Interviewer: The target is a conserved UPF0345 family protein from Gammaproteobacteria, with this sequence: MKSIGFSSSSTGRASVGVMVEGEYTFSTAEPEEMTVISGALNVLLPDATDWQVYEAGSVFNVPGHSEFHLQVAEPTSYLCRYL

The starting binder is an antibody Fv: VH: EVQLVQSGAEVKKPGASVKVSCKASGYTFTKLSMHWVRQAPGQGLEWIGGIWPRSDYTIYRRKFQGRVTMTADTSTSTVYMELSSLRSEDTAVYYCARHNGTGLDYWGQGTLVTVSS VL: DVQVTQSPSSLSASVGDRVTITCRSSQSDFGGRFGDLLSWYLHKPGKAPQLLIYEASKRASGVPDRFSGSGSGTDFTLTISSLQPEDFATYYCMQSDEYPITFGQGTKVEIK

A model of the two together, with the target as the first chain:
Amino acid sequence: MKSIGFSSSSTGRASVGVMVEGEYTFSTAEPEEMTVISGALNVLLPDATDWQVYEAGSVFNVPGHSEFHLQVAEPTSYLCRYL
Amino acid sequence: EVQLVQSGAEVKKPGASVKVSCKASGYTFTKLSMHWVRQAPGQGLEWIGGIWPRSDYTIYRRKFQGRVTMTADTSTSTVYMELSSLRSEDTAVYYCARHNGTGLDYWGQGTLVTVSS
Amino acid sequence: DVQVTQSPSSLSASVGDRVTITCRSSQSDFGGRFGDLLSWYLHKPGKAPQLLIYEASKRASGVPDRFSGSGSGTDFTLTISSLQPEDFATYYCMQSDEYPITFGQGTKVEIK
Repeated sequence: MKSIGFSSSSTGRASVGVMVEGEYTFSTAEPEEMTVISGALNVLLPDATDWQVYEAGSVFNVPGHSEFHLQVAEPTSYLCRYL
Repeated sequence: EVQLVQSGAEVKKPGASVKVSCKASGYTFTKLSMHWVRQAPGQGLEWIGGIWPRSDYTIYRRKFQGRVTMTADTSTSTVYMELSSLRSEDTAVYYCARHNGTGLDYWGQGTLVTVSS
Repeated sequence: DVQVTQSPSSLSASVGDRVTITCRSSQSDFGGRFGDLLSWYLHKPGKAPQLLIYEASKRASGVPDRFSGSGSGTDFTLTISSLQPEDFATYYCMQSDEYPITFGQGTKVEIK
């Protein structure tokens, strides 16, 4: 995984990145808005018991002070906004 | 008051398994993940893995993959860690610790596991 | 995996001294999702580790004001402004930005 952080007037504090095939788990301090740009993410959110697939163009939110899990079947790009 | 109470010390022979328990109280057990950290004599802290009780999702450090199993019993608010194929280098104090999303804020008292012939 | 490296591995200091311990992360030159979920722990023989600092700079409940954390990205510092007799311990940094969680190797602080 590679990730680049930035701030702009249109996004606020954000990061963009690419995840290769694999499994990932991230911790959150502030709430996050995740937008899938290309590919897909299979996501287990902190309050969920089941995985949900988000394809390109989809948006999902993660609460702060928590953790979420991802399964990535192909290289997938994303935008994360820190809220 | 949050408390994490672990099972007592264990003495095991090489090749055996050990199962350590961690009973949680004072918070909603399913809202936060539980982790296991060990310290071998003269060594630093080493993260073993974690479990998310709501989903039963687990993550193990690569070196323990295949030898460790973590489970959660929501009816008793208890997490278990089982380590198999024990070796002498597995002699350590094993801690459970709660992760609050930004750090390990509460720790159990520790469980000494001694592996000797 | 993200590695964190502490410096020094040990030090000796007198009561009242200012003590500084550093932690360096192997991630991330570009800032991305990595950085500020670094925490510091105090560990004494026979006791469980104790959280001192979370999110790089926030003091945990009940932790004395003499403990402070700073830094972001790859370089982090724990400072004890005036060392007390009860502060002799081993100190660990830990990153949890991305799993697996990793600890620094520890810094033993000895009182002269």

Where do they meet?

Designer: Mostly on the target's strands. Every structure and binding effect here is a prediction, and none is an experimental measurement. H: and L: mark the binder's heavy and light chains, target residues have no prefix, and numbering runs sequentially along each chain.

Target E67 takes hydrogen bonds from H:S33, H:W52, H:H99 and L:Y99, and L:Y99 also pairs its backbone with that of T25. H:Y57 bonds to E23 and lies against L44, W51 and H69, while L:R33 forms a salt bridge with E32.

Interviewer: The start is our first reference, the design to beat. What happens with L:G32->P and L:Y99->H together?

Designer: Predicted affinity rises, and the pair becomes the reference. In CDR-L1, the glycine only grazes the target, whereas proline rests against M1 and makes backbone hydrogen bonds to S15 and Y82. In CDR-L3, histidine keeps the T25 contacts but gives up the tyrosine's packing and hydrogen bond with E67, and H:H99 now packs against that glutamate. This round alone cannot divide the credit.

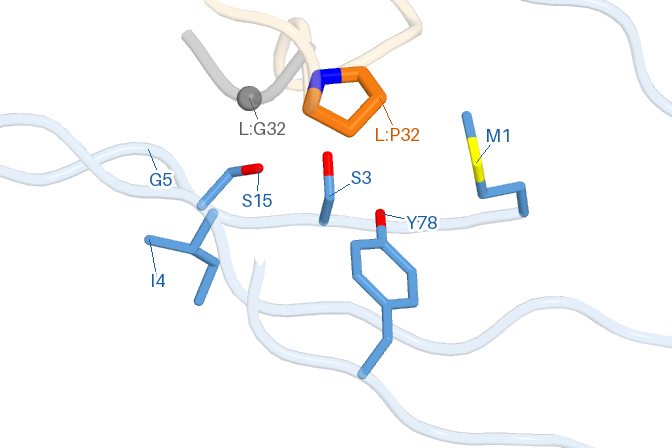
L:G32->P near target M1, S3, I4 and S15, with the old side chain gray, the new one orange and target residues blue. In every panel, a dashed line is a polar contact in that particular model; the text counts only contacts that most of the models share.

Interviewer: How about H:G101->S with L:F34->L?

Designer: That ranks lower, so neither is kept. In CDR-H3, serine contacts H65, which glycine only brushes. In CDR-L1, phenylalanine covers G5, F6, R13 and Y82, while leucine retains just R13, adding a backbone hydrogen bond there. Losing the broad aromatic contact may be costly, though the serine could contribute too.

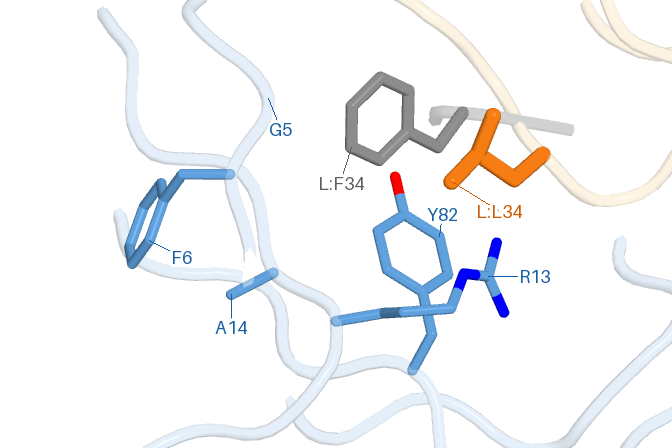
L:F34->L beside target G5, F6, R13 and Y82.

Interviewer: What does the reversal L:P32->G do?

Designer: Computed binding is about level, and proline stays. Glycine loses the M1 contact and the bonds to S15 and Y82, and L:F34 leaves Y82, while L:H99 gains a hydrogen bond to E67. Since this variant differs from the start only by L:Y99->H, the histidine probably accounts for most of the first round's gain.

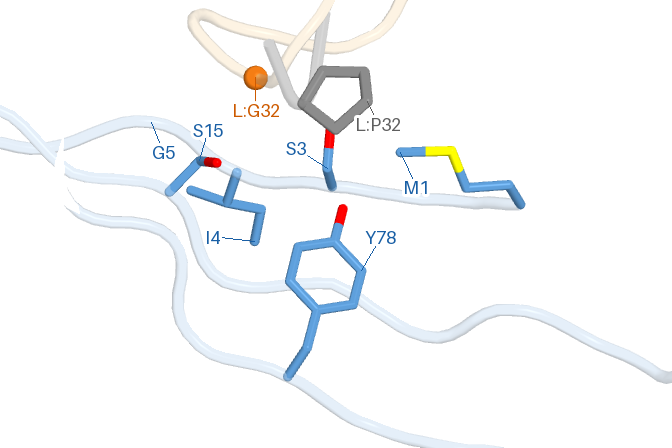
L:P32->G with target M1, S3, I4 and S15.

Interviewer: And H:G101->L?

Designer: The modelled interaction gets much weaker, so glycine remains. Leucine presses against H65 and S66, but H:H99 loses its packing with E67 and H:S55 loses L44. The branched side chain may shift the heavy chain's fit, and new contacts from L:F30 to M1 and F26 apparently do not compensate.

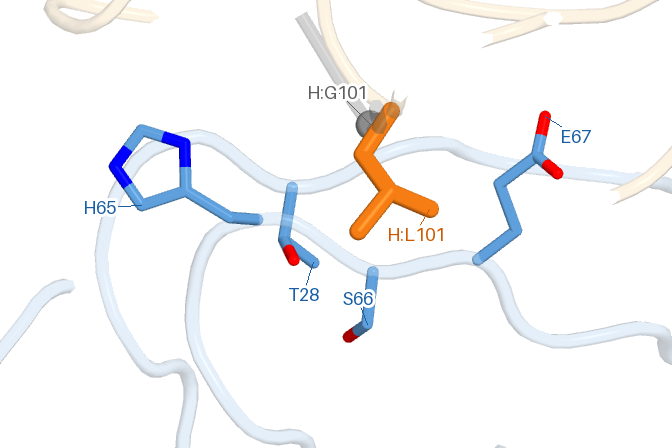
H:G101->L next to target T28, H65, S66 and E67.

Interviewer: In CDR-L2, what comes of L:E55->Y?

Designer: It scores below the reference and is dropped. Glutamate hardly reaches A29 and H65, whereas tyrosine lies against A29 and hydrogen-bonds to R13. L:L37 loses its own A29 contact in exchange, but the contacts do not clearly explain the decline.

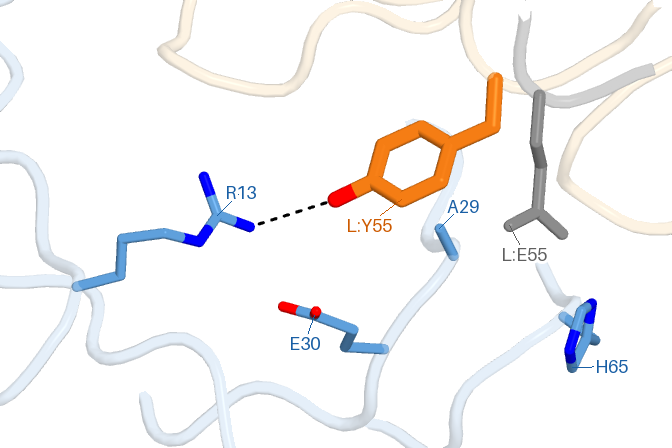
L:E55->Y among target R13, A29, E30 and H65.

Interviewer: What about L:H99->F?

Designer: Computed binding goes up, making this the new reference. Phenylalanine preserves the backbone pairing and packing with T25 and adds contact with E67. Its ring cannot form an ordinary hydrogen bond, which suggests that E67, already bonded by the heavy chain, needs no further donor here. The starting tyrosine touches the same residues, however, so packing alone is an incomplete explanation.

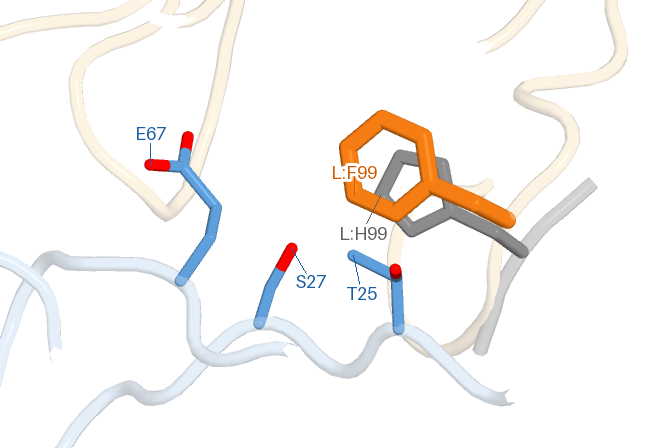
L:H99->F facing target T25, S27 and E67.

Interviewer: The heavy chain has a histidine with the same number. How does H:H99->R fare?

Designer: Predicted affinity falls, and the histidine is retained. Arginine turns the hydrogen bond with E67 into a salt bridge and also bonds to S27, but H:W52 comes away from T25 and H:T102 from A29. The longer side chain may disturb its neighbors more than the charge pairing is worth.

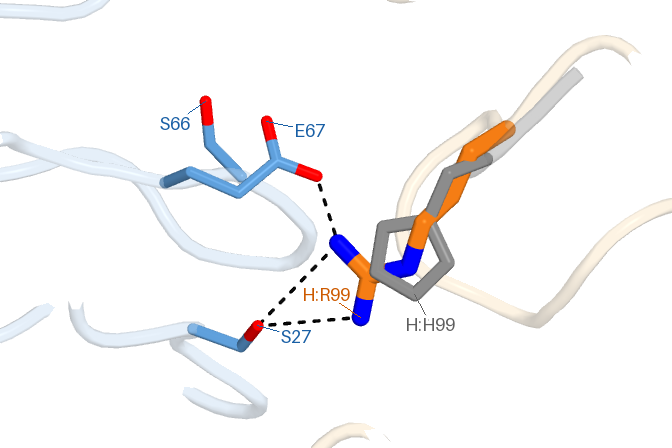
H:H99->R with target S27, S66 and E67.

Interviewer: What is the effect of L:E98->I?

Designer: The modelled interaction gets stronger, and isoleucine joins the reference. Both residues at this CDR-L3 position lie against F26, and no new contact appears; L:L37 even loses A29. A likely reason is that a hydrophobic side chain suits the aromatic ring better than a carboxylate, which is costly to shield from water.

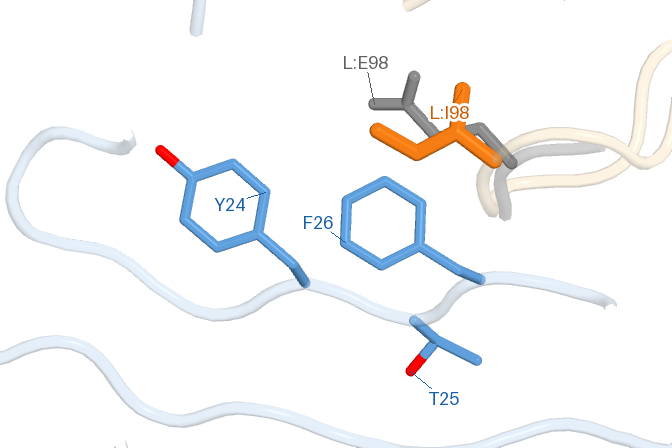
L:E98->I alongside target Y24, T25 and F26.

Interviewer: Suppose H:W52->Y is combined with H:G101->S?

Designer: The pair ranks far lower and is discarded. In CDR-H2, tyrosine keeps the tryptophan's contacts with E67 and H69 but misses T25. In the current reference, the H:G101 backbone bonds to E67. Serine also bonds to E67, and to the S66 backbone, while touching H65. Yet packing disappears between H:S55 and L44, H:H99 and E67, and H:T102 and A29. Local gains seem to cost the wider fit, though neither substitution can be singled out.

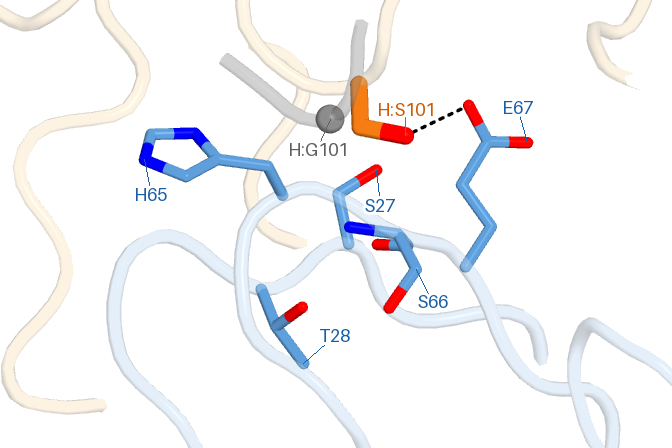
H:G101->S near target S27, H65, S66 and E67.

Interviewer: And H:G101->K on its own?

Designer: Predicted affinity is essentially unchanged, so the reference keeps glycine. Lysine trades the backbone bond to E67 for contact with H65. L:E55 gains a hydrogen bond to H65, and H:T102 loses A29. Since a long side chain can be accommodated, size alone cannot explain the leucine result; lysine's flexibility may help.

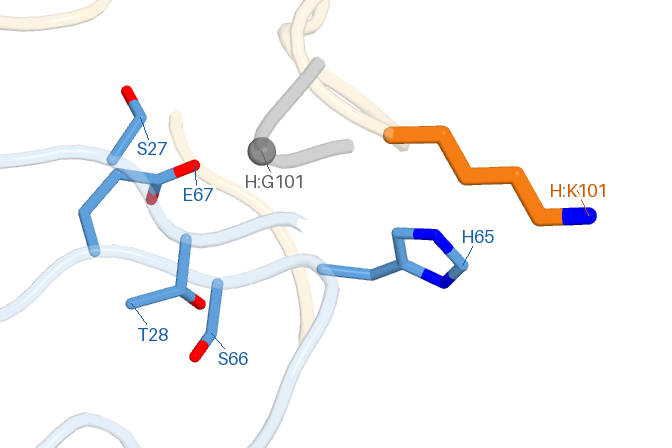
H:G101->K beside target T28, H65, S66 and E67.

Interviewer: Where does L:L37->A with L:F99->Y land?

Designer: Below the reference in computed binding, and neither carries forward. Leucine in CDR-L1 sits against S27 and T28, while alanine scarcely reaches S27. Tyrosine keeps the phenylalanine's contacts and adds a hydrogen bond to E67, as the H:G101 backbone switches from E67 to S27. Either the lost packing or the rearranged bonding could be responsible.

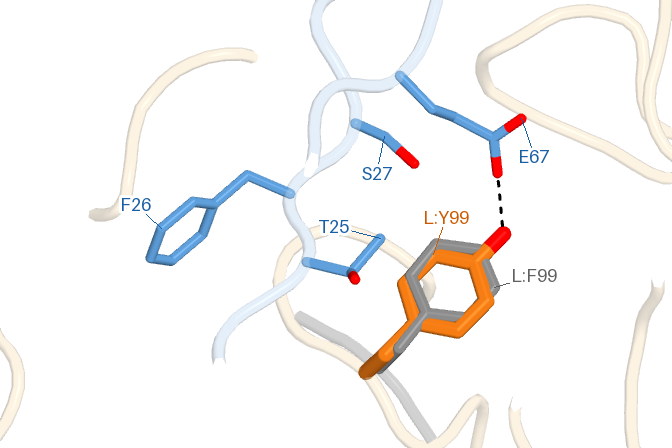
L:F99->Y with target T25, F26, S27 and E67.

Interviewer: What does L:F99->D give?

Designer: Computed binding goes down sharply, so phenylalanine stays. Aspartate holds on to T25 but loses the ring's contact with E67, and both H:H99 and H:G101 lose their hydrogen bonds to that glutamate. Placing a second negative charge beside E67 plausibly disrupts the cluster. A new salt bridge from L:D29 to K2 does not rescue it.

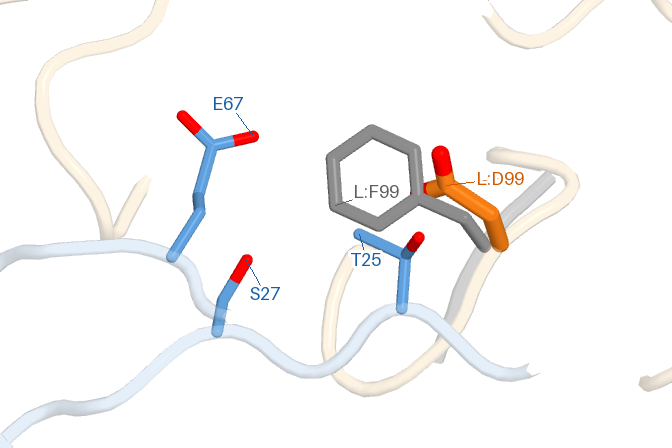
L:F99->D next to target T25, S27 and E67.

Interviewer: How do H:G101->N and L:F99->L behave together?

Designer: They score far below the reference and are set aside. Asparagine touches H65 but lacks the glycine's backbone bond to E67, and leucine keeps T25 without reaching E67. H:S55, H:I59 and H:T102 also lose L44, T25 and A29, respectively. Both positions let go of E67, which may matter, but their separate effects are unknown.

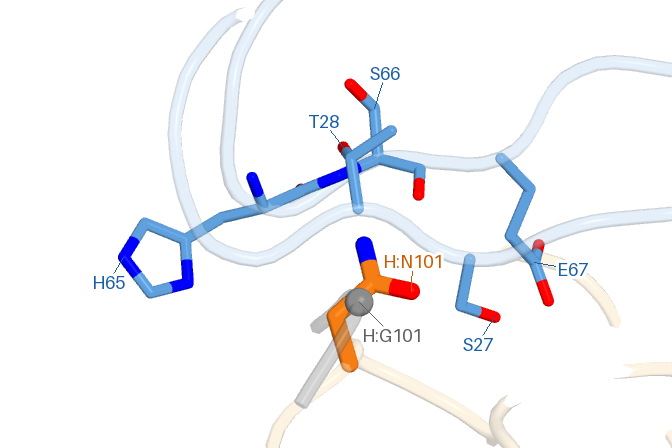
H:G101->N among target S27, H65, S66 and E67.

Interviewer: What about H:G101->A?

Designer: The modelled interaction gets weaker, and glycine is kept. Alanine contacts H65, S66 and E67 at the expense of the backbone bond to E67. Packing by H:S55, H:H99 and H:T102 is lost too. Even a methyl group seems able to alter how this loop sits, although lysine loses the same bond without a penalty, so that bond cannot be the whole story.

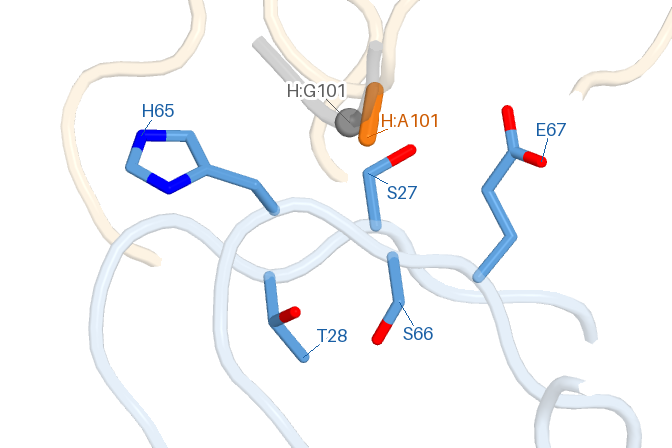
H:G101->A facing target H65, S66 and E67.

Interviewer: In CDR-H2, how does H:R54->I compare?

Designer: It ranks about the same, and arginine remains. Either side chain rests against D47 in a target loop, and with isoleucine L:L37 regains A29. The arginine makes no salt bridge with D47, which may be why its charge is dispensable.

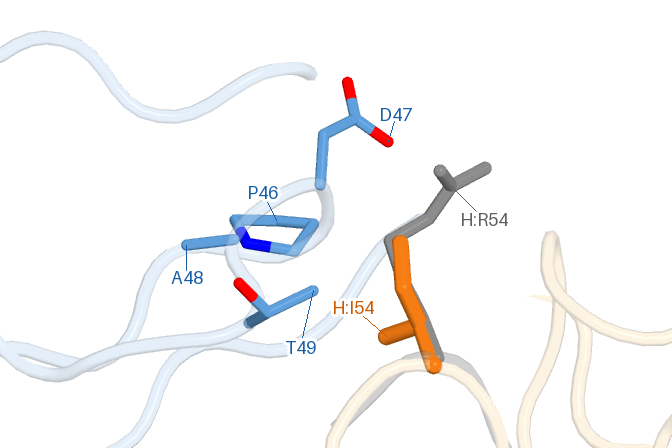
H:R54->I by target P46, D47, A48 and T49.

Interviewer: What happens with H:S33->N and L:G31->H?

Designer: Predicted affinity falls steeply, and the reference stands. Beforehand, H:S33 in CDR-H1 hydrogen-bonds to E67, and L:G31 in CDR-L1 skims S3 and I4. The variant cannot be placed reliably on the target, so its contacts are unknown. Crowding near E67 or an altered light-chain loop are only guesses.

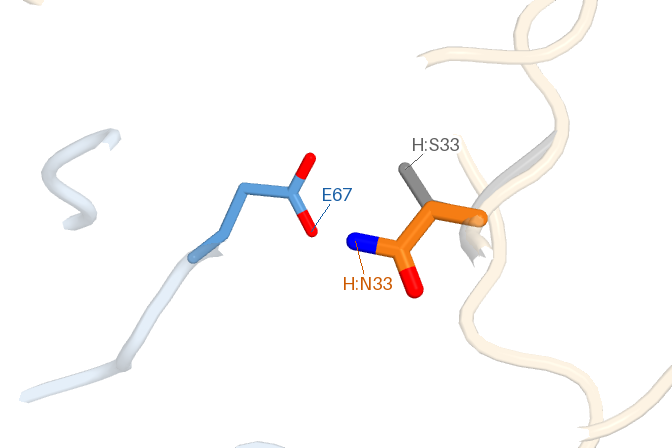
H:S33->N near target E67, with the variant laid onto the reference's pose.

Interviewer: Which design is best overall?

Designer: The one carrying L:G32->P, L:E98->I and L:Y99->F. It ranks far higher than the start, and its interface is predicted with confidence. Its sequence is: VH: EVQLVQSGAEVKKPGASVKVSCKASGYTFTKLSMHWVRQAPGQGLEWIGGIWPRSDYTIYRRKFQGRVTMTADTSTSTVYMELSSLRSEDTAVYYCARHNGTGLDYWGQGTLVTVSS VL: DVQVTQSPSSLSASVGDRVTITCRSSQSDFGPRFGDLLSWYLHKPGKAPQLLIYEASKRASGVPDRFSGSGSGTDFTLTISSLQPEDFATYYCMQSDIFPITFGQGTKVEIK

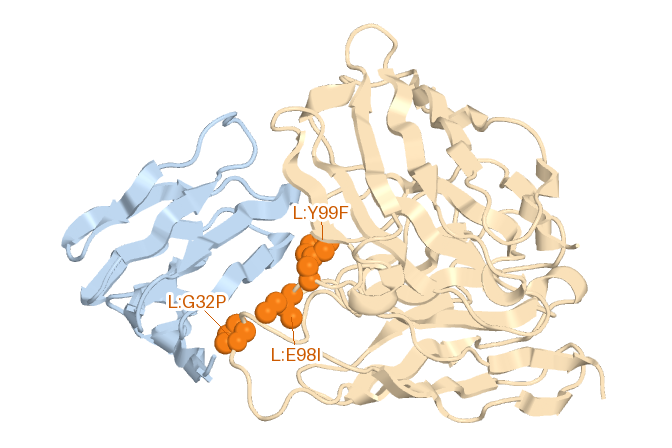
The whole final complex, with the target pale blue, the binder pale orange and the side chains that differ from the start as orange spheres.

Interviewer: So what does this target want from a binder?

Designer: The predictions favor hydrogen bonds to E67 from H:S33, H:W52, H:H99 and the H:G101 backbone, together with backbone bonds from CDR-L3 to T25 and S27. Beside those bonds they favor nonpolar side chains, with the clearest support for phenylalanine at L:99, against T25 and E67, and isoleucine at L:98, against F26.

H:Y57 and L:R33 also make broad contacts, though neither is varied. H:S33, H:W52, L:F34 and L:L37 look worth keeping, on the evidence of paired substitutions only. There is latitude for proline or glycine at L:32, and arginine or isoleucine at H:54.

Glycine is the safest choice at H:101, where only lysine matches it among the replacements tried. The predictions disfavor leucine or alanine there, aspartate at L:99, arginine at H:99 and tyrosine at L:55. Across these rounds, an added local contact tends not to raise predicted affinity when it displaces contacts elsewhere.